# Designing a minibinder for a Chlamydiota anti-sigma factor antagonist

A phenylalanine sits among methionines, a leucine and isoleucines on our target, an anti-sigma factor antagonist from Chlamydiota. Together they form a hydrophobic patch with positively charged neighbors. All structures and binding changes here come from computation, with nothing measured in the lab.

Target sequence: MGVGLRIELEEVEQRVILRIDGRIDAASAPILDRKINSLIDEQHTHLILDFTRTDYLSSAGMRVLLSAIKKLKPQKGGVVLFGASEEVLEVIRMAGFDKIFRIYSSEKEALQHQSPSK

Starting binder, 76 residues: SADEEHWKGMGLLFGAIEKNPAVLEYVQDALKSPDKTINLRVEVEDGGEEVIRDFTFDREILADMIELFVPYLKQQ

In silico complex, binder last:
């Protein structure tokens, strides 16, 4: 059984965007976790997650996001996301995550609020 | 599921803290316990009604979320 998640990295205006396609569930969350940790190891302190094609966000995915935010806070960095569907946004808001990182409606907005961090 | 209820509980707790800052002190006192789970009884607003809810949180997750939430509260 294949994993229903693909992540592509793209540099836009000297920022790294993780373009997420598919489902973030218990089976696939480790893929996102490994990709994020690799970027942190490469000293990226500001990560932008493109949720435009994200179909689903589970509790396991929420733990990955929390771990990333926690790791980047001491480096004065963070995680932002954009493009999430209303269904995914409801999960994020219900969990209180809208209080601990920024959520934007578009890539343009996300880029305006994130400085290049390298 | 239990995981979904855990995260919904976190959101309700944050709302309660925003409404009544004394709740933050209660939560921080509860986090002094070394137990892996933290049980809280808190009055929250759920569906437009004030109700008392019992929550069970993973200690590490609760501690991490509270630590990240505190700076947000200071901006008020």
């Amino acid at each position: 059984m294949g994993v229903g998640l693909r992540i592509e990295l793209e540099e836009v205006e000297q920022r790294v965007i993780l373009r997420i396609d598919g489902r973030i569930d218990a089976a696939s969350a480790p893929i996102l976790d490994r990709k994020i940790n690799s970027l942190i190891d490469e000293q990226h302190t500001h990560l932008i997650l493109d949720f435009t094609r994200t179909d689903y966000l589970s509790s396991a995915g929420m733990r990955v996001l929390l771990s990333a935010i926690k790791k980047l806070k001491p480096q004065k960095g963070g995680v932002v996301l954009f493009g999430a569907s209303e269904e995914v946004l409801e999960v994020i808001r219900m969990a209180g995550f809208d209080k601990i990182f920024r959520i934007y409606s578009s890539e343009k907005e996300a880029l305006q609020h994130q400085s290049p961090s390298k | 599921s239990a995981d979904e209820e855990h995260w919904k509980g976190m959101g309700l707790l944050f709302g309660a803290i925003e409404k009544n800052p004394a709740v933050l002190e209660y939560v921080q006192d509860a986090l002094k316990s070394p137990d892996k789970t933290i049980n809280l009884r808190v009055e929250v607003e759920d569906g437009g009604e004030e109700v008392i809810r019992d929550f069970t949180f993973d200690r590490e997750i609760l501690a991490d979320m509270i630590e990240l939430f505190v700076p947000y509260l200071k901006q008020q």

From the binder's first helix, Trp7 rests against target Phe97, while Phe14 and Glu18 meet target Lys99. From its third helix, Met65 and Leu68 contact target Ile100, while Asp64 and Glu67 pair with target Lys70 and Lys73. Each candidate is made from the working design, the best so far, and compared with it.

## Lysine 8 to tyrosine, aspartate 64 to glutamate

As for these edits, the binder ends up with far worse predicted binding. Binder Lys8 originally touches target Met94, and binder Asp64 forms a salt bridge with target Lys70. The candidate cannot be placed reliably on the target, so its contacts offer no explanation. The starting design stays.

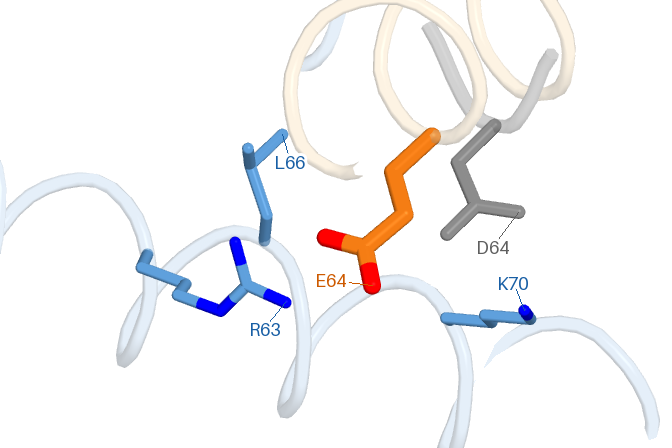
Aspartate 64 to glutamate near target Arg63, Leu66 and Lys70, with the old side chain gray, the new one orange and target residues blue. Here and below, any dashes link polar atoms that lie close in one sampled model; only those that persist from model to model count as bonds in the text.

## Glycine 15 to proline, phenylalanine 55 to methionine

What this pair produces is weaker predicted binding. Neither position steadily contacts the target before or after, yet binder Glu18 loses its salt bridge to target Lys99. Proline may distort the first helix, or methionine may unsettle packing around the second strand. Neither edit is kept.

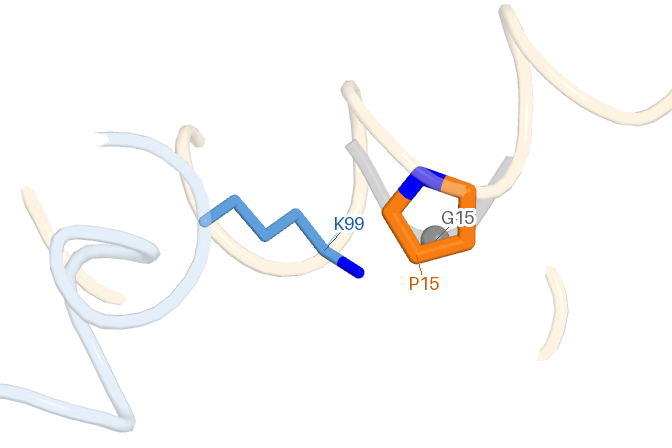
Glycine 15 to proline, shown with target Lys99.

## Aspartate 3 to tyrosine, tryptophan 7 to histidine

In the modelled complex, this candidate binds less favorably than the working design and is dropped. Binder Trp7 hydrogen-bonds to target Ser59 and lies against Met62, Ala95 and Phe97; histidine retains only Met62 and Ala95. Binder position 3 also leaves target Ser59 and merely grazes Arg63. The smaller ring at 7 plausibly covers too little of the patch.

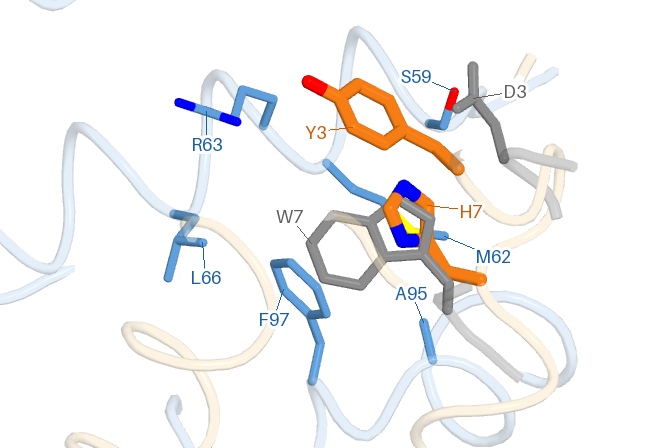
Tryptophan 7 to histidine and aspartate 3 to tyrosine, with target Ser59, Met62, Arg63, Ala95 and Phe97.

## Glutamine 28 to glutamate, isoleucine 61 to aspartate

This candidate is expected to bind on par with the working design. Binder position 28, in the second helix, makes no lasting target contact either way. Binder Asp61 keeps isoleucine's contact with target Arg63 and adds a salt bridge. The charges match, but the pair brings no net gain and is not adopted.

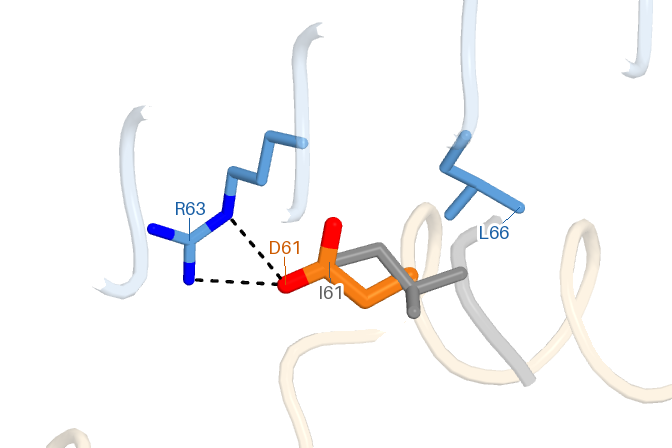
Isoleucine 61 to aspartate, with target Arg63 and Leu66.

## Isoleucine 61 to tyrosine, leucine 68 to phenylalanine

My read on the prediction for these edits: probably a large loss in affinity. Beforehand, binder Ile61 touches target Arg63, and binder Leu68 nestles among target Ile69, Lys73 and Ile100. Two aromatic rings may crowd the third helix's binding face, but no trustworthy arrangement emerges to check this. Both are discarded.

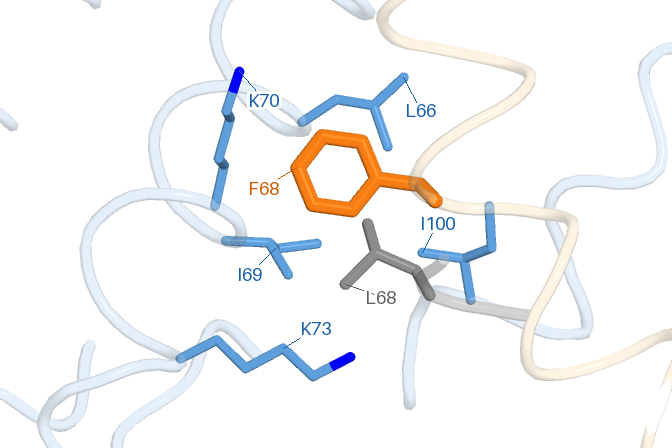
Leucine 68 to phenylalanine, with target Ile69, Lys73 and Ile100.

## Phenylalanine 14 to leucine, tyrosine 72 to arginine, lysine 74 to arginine

Placed in the working design, these edits shift predicted binding favorably, and all three carry forward. Binder Leu14 preserves the contacts with target Gly96 and Lys99. Binder position 72 moves from target Lys99 to Ile100 and Phe101, while binder position 74 remains without a steady partner. Arginine's long hydrocarbon stem at 72 may pack well enough to offset the nearby positive charge of target Arg102, though no edit is isolated.

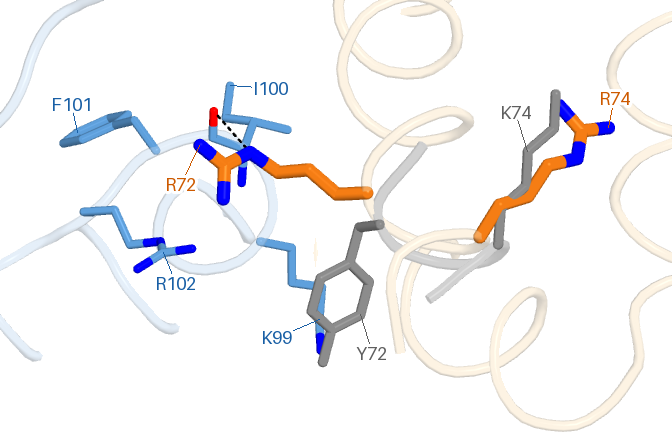
Tyrosine 72 to arginine and lysine 74 to arginine, with target Lys99, Ile100, Phe101 and Arg102.

## Glutamate 18 to tryptophan, leucine 68 to isoleucine

As for this pair, computed binding ends up much worse, and we set it aside. Binder Trp18 gives up glutamate's salt bridge to target Lys99 without finding another partner, and binder Leu14 loses that lysine too. Binder Ile68 keeps target Ile69 and Ile100 but misses Lys73. Loosening the hold on both lysines is a likely cause.

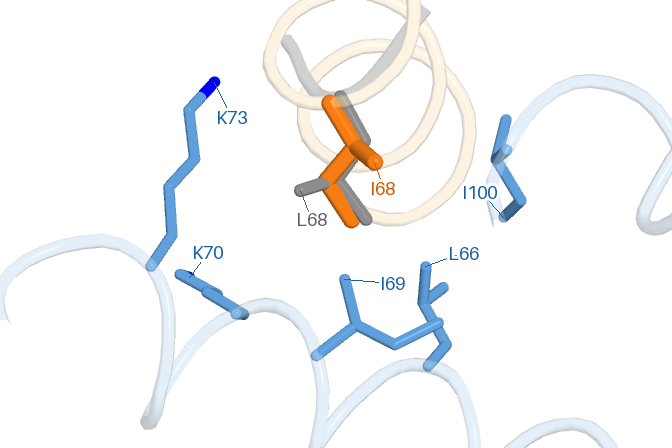
Leucine 68 to isoleucine, with target Ile69, Lys73 and Ile100.

## Leucine 68 to tyrosine, phenylalanine 69 to leucine

What these edits produce is far weaker modelled binding, so neither stays. Binder Tyr68 keeps leucine's partners and adds a hydrogen bond to the backbone of target Ile69. Binder position 69 still touches target Lys99, and binder Glu67 trades a backbone hydrogen bond with target Lys73 for a salt bridge. These contacts do not explain the loss.

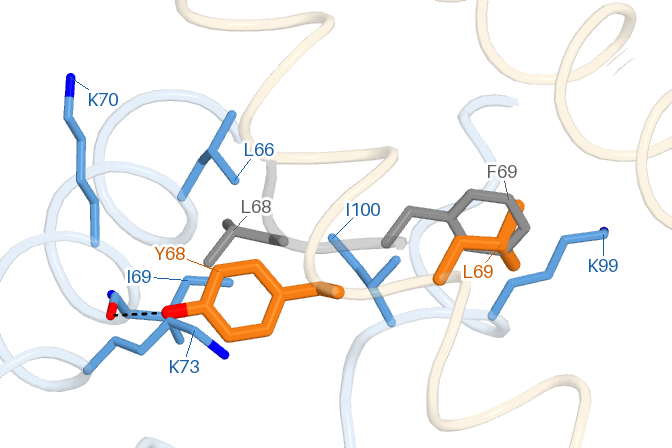
Leucine 68 to tyrosine and phenylalanine 69 to leucine, with target Ile69, Lys73, Lys99 and Ile100.

## Aspartate 3 to glutamate, leucine 14 to isoleucine, phenylalanine 69 to glutamate

In the computed complex, this candidate binds far less favorably and is rejected. Binder position 3 still meets target Ser59, but binder Ile14 loses target Gly96 and Lys99. Binder Glu69 only brushes target Gly96, Lys99 and Ile100, and binder Arg72 loses its packing. Thinner coverage here seems to outweigh a new salt bridge from binder Asp58 to target Arg63.

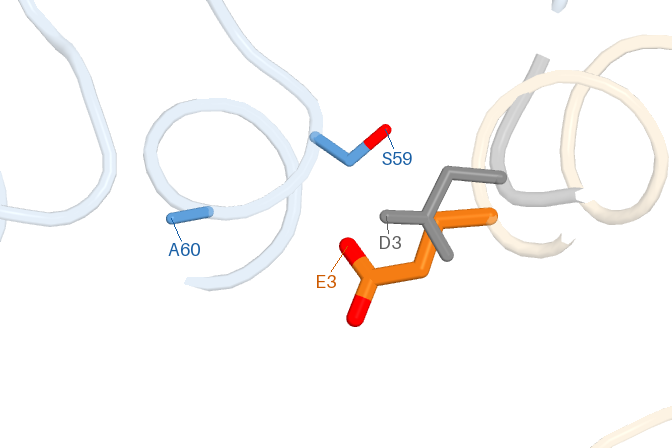
Aspartate 3 to glutamate, with target Ser59 and Ala60.

## Glutamate 18 to leucine, aspartate 58 to asparagine

We expect this candidate to bind more weakly than the working design, which stands. Binder Leu18 still reaches target Lys99 but cannot reproduce glutamate's salt bridge. Binder position 58 has no stable target contact in either form, so the missing charge pair is the likelier cause.

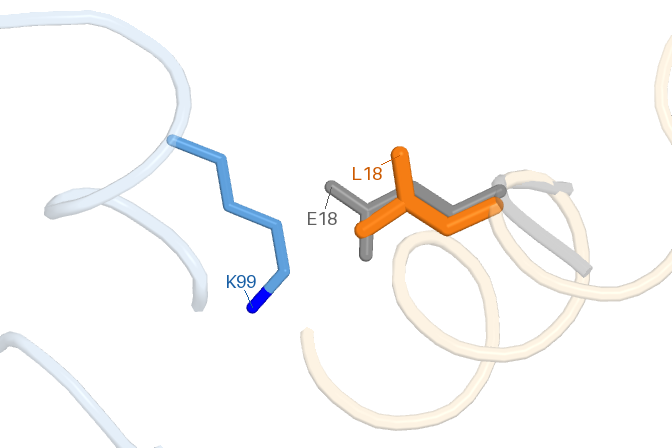
Glutamate 18 to leucine, with target Lys99.

## Aspartate 3 to asparagine, aspartate 64 to leucine, glutamate 67 to isoleucine

My read on this prediction: probably a steep loss in affinity. Binder Asn3 hydrogen-bonds to target Ser59, but binder Leu64, though still against target Leu66 and Lys70, forfeits the salt bridge. Binder Ile67 loses the backbone hydrogen bond with target Lys73. Removing three acids probably suits this positive surface poorly, and we keep none of the edits.

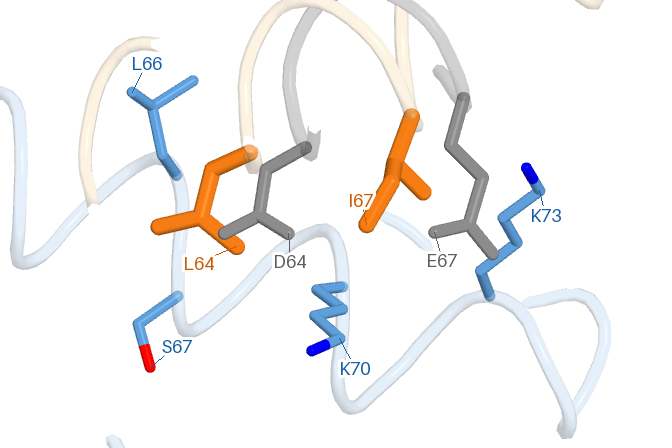
Aspartate 64 to leucine and glutamate 67 to isoleucine, with target Leu66, Lys70 and Lys73.

## Leucine 14 to tyrosine, glutamate 60 to tyrosine, isoleucine 61 to phenylalanine

In the working design, these edits shift predicted binding sharply for the worse and are dropped. Beforehand, binder Leu14 contacts target Gly96 and Lys99, binder Ile61 contacts target Arg63, and binder Glu60 has no regular partner. Added bulk may interfere, but the new complex is too uncertain to interpret.

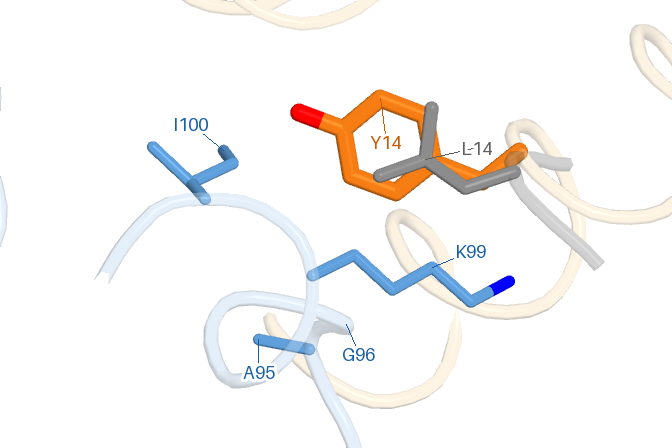
Leucine 14 to tyrosine, with target Ala95, Gly96, Lys99 and Ile100.

## Aspartate 3 to serine, leucine 14 to tyrosine

As for these two, predicted binding ends up far worse, and neither is retained. Binder Ser3 scarcely reaches target Ser59, binder Tyr14 loses target Gly96, and binder Glu18 separates from target Lys99. Since the original phenylalanine at 14 allows both latter contacts, tyrosine's hydroxyl is more suspect than its ring, although serine may contribute.

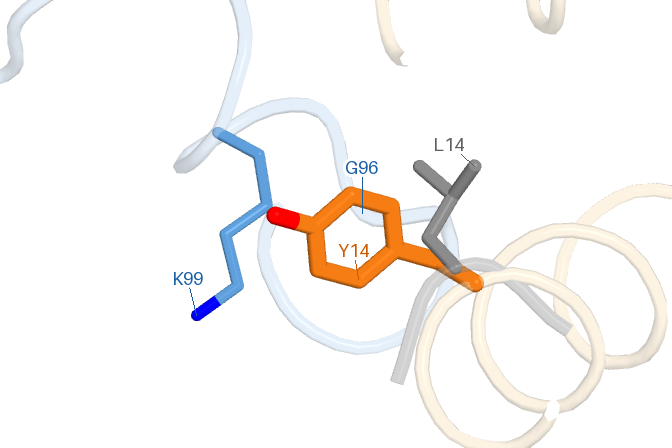
Leucine 14 to tyrosine, with target Gly96 and Lys99.

## Aspartate 58 to isoleucine, phenylalanine 69 to tryptophan

What this pair yields is much weaker computed binding, so it is discarded. Binder position 69 still touches target Lys99, binder position 58 remains unengaged, and the hydrogen bond to target Ser59 passes from binder Trp7 to Asp3. Such modest changes leave the large loss unexplained.

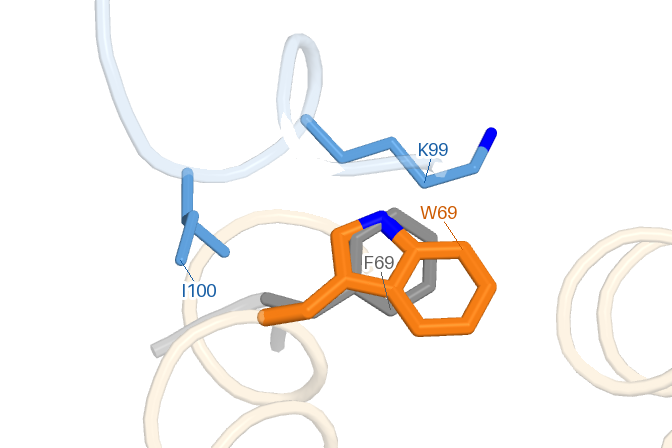
Phenylalanine 69 to tryptophan, with target Lys99 and Ile100.

## Methionine 65 to valine, leucine 68 to phenylalanine

Modelled with the target, this candidate binds far less favorably and goes no further. Binder Met65 spans target Leu66, Phe97 and Ile100, whereas the shorter valine reaches only Leu66. Binder Phe68 adds target Leu66 and Lys70 to leucine's contacts. Lost reach into the hydrophobic patch may be responsible, though the larger ring could also fit poorly.

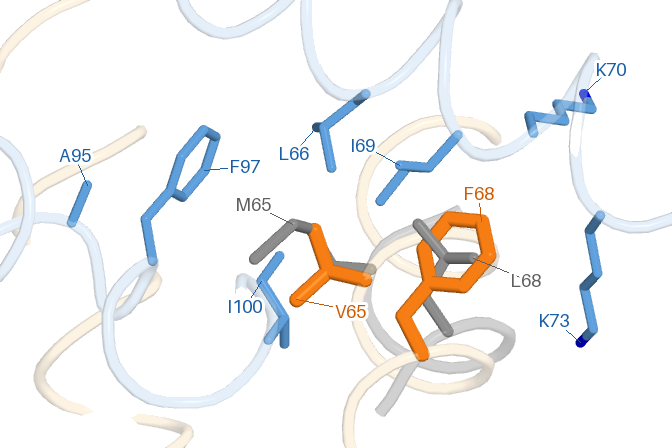
Leucine 68 to phenylalanine and methionine 65 to valine, with target Leu66, Lys70, Phe97 and Ile100.

## Isoleucine 61 to aspartate, proline 71 to aspartate

This candidate is expected to bind more strongly and becomes the working design. Binder Asp61 exchanges packing against target Arg63 for a salt bridge. Binder Asp71 forms another with target Lys73, which proline only skims, and binder Glu67 now pairs with that lysine too. The earlier candidate with Asp61 makes no difference, which hints that Asp71 matters more, but its background and companion edit differ.

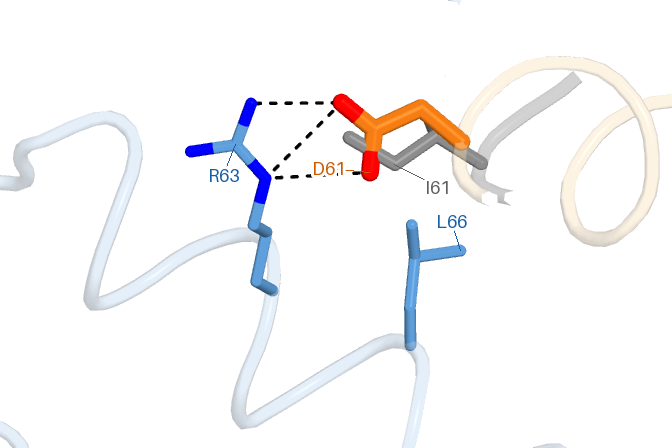
Isoleucine 61 to aspartate, with target Arg63 and Leu66.

## Lysine 8 to histidine, glycine 15 to leucine, leucine 68 to proline

Added to the working design, these edits shift predicted binding very unfavorably and are not kept. Binder His8 retains target Met94, binder Leu15 meets target Lys99 more fully than glycine, and binder Pro68 retains target Ile69 and Ile100. The contacts reveal little; proline, lacking a backbone amide hydrogen, may destabilize the third helix.

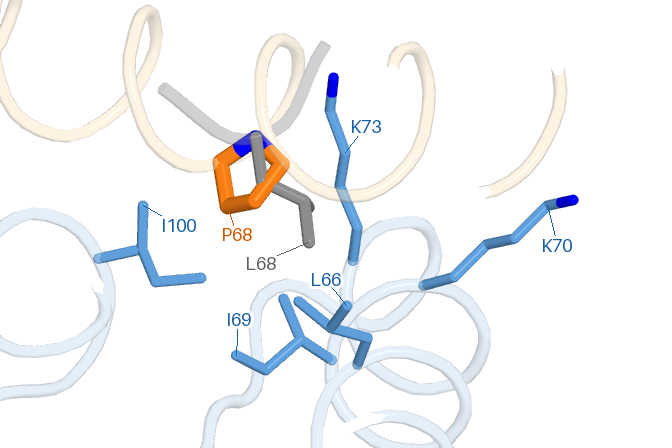
Leucine 68 to proline, with target Ile69, Lys73 and Ile100.

## The final design and what the target wants

The best design carries phenylalanine 14 to leucine, isoleucine 61 to aspartate, proline 71 to aspartate, tyrosine 72 to arginine and lysine 74 to arginine. It is predicted to bind far better than the start, with a confidently modelled interface.

Final sequence: SADEEHWKGMGLLLGAIEKNPAVLEYVQDALKSPDKTINLRVEVEDGGEEVIRDFTFDREDLADMIELFVDRLRQQ

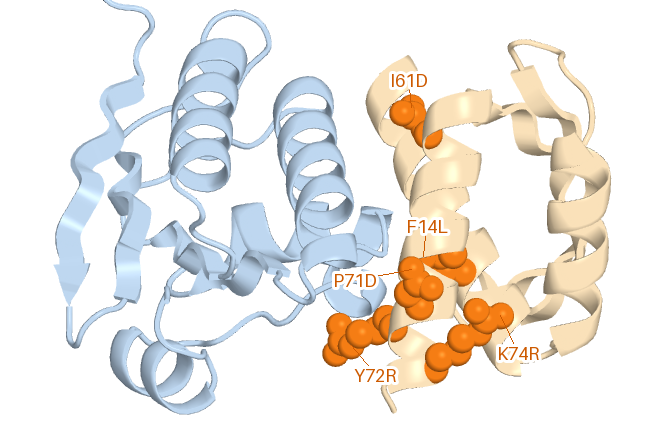
The whole final complex, with the target pale blue, the binder pale orange and side chains that differ from the start as orange spheres.

The predictions favor closely fitted hydrophobic side chains on the binder: a broad tryptophan at 7 and a long methionine at 65 against target Phe97, leucine at 14 beside target Gly96, leucine at 68 against target Ile69 and Ile100, and phenylalanine at 69 against target Lys99. Binder Arg72 is accommodated beside target Ile100.

Around these, they favor acids: binder Glu18, Asp61 and Asp64 face target Lys99, Arg63 and Lys70 respectively, while binder Glu67 and Asp71 share target Lys73.

Because edits always come in groups, lessons about single positions remain inferences. With that caution, the predictions argue against removing the binder's acids at 18, 64 and 67, shrinking 7 or 65, replacing Leu68 or Phe69, placing tyrosine or isoleucine at 14, and introducing proline into the contacting helices.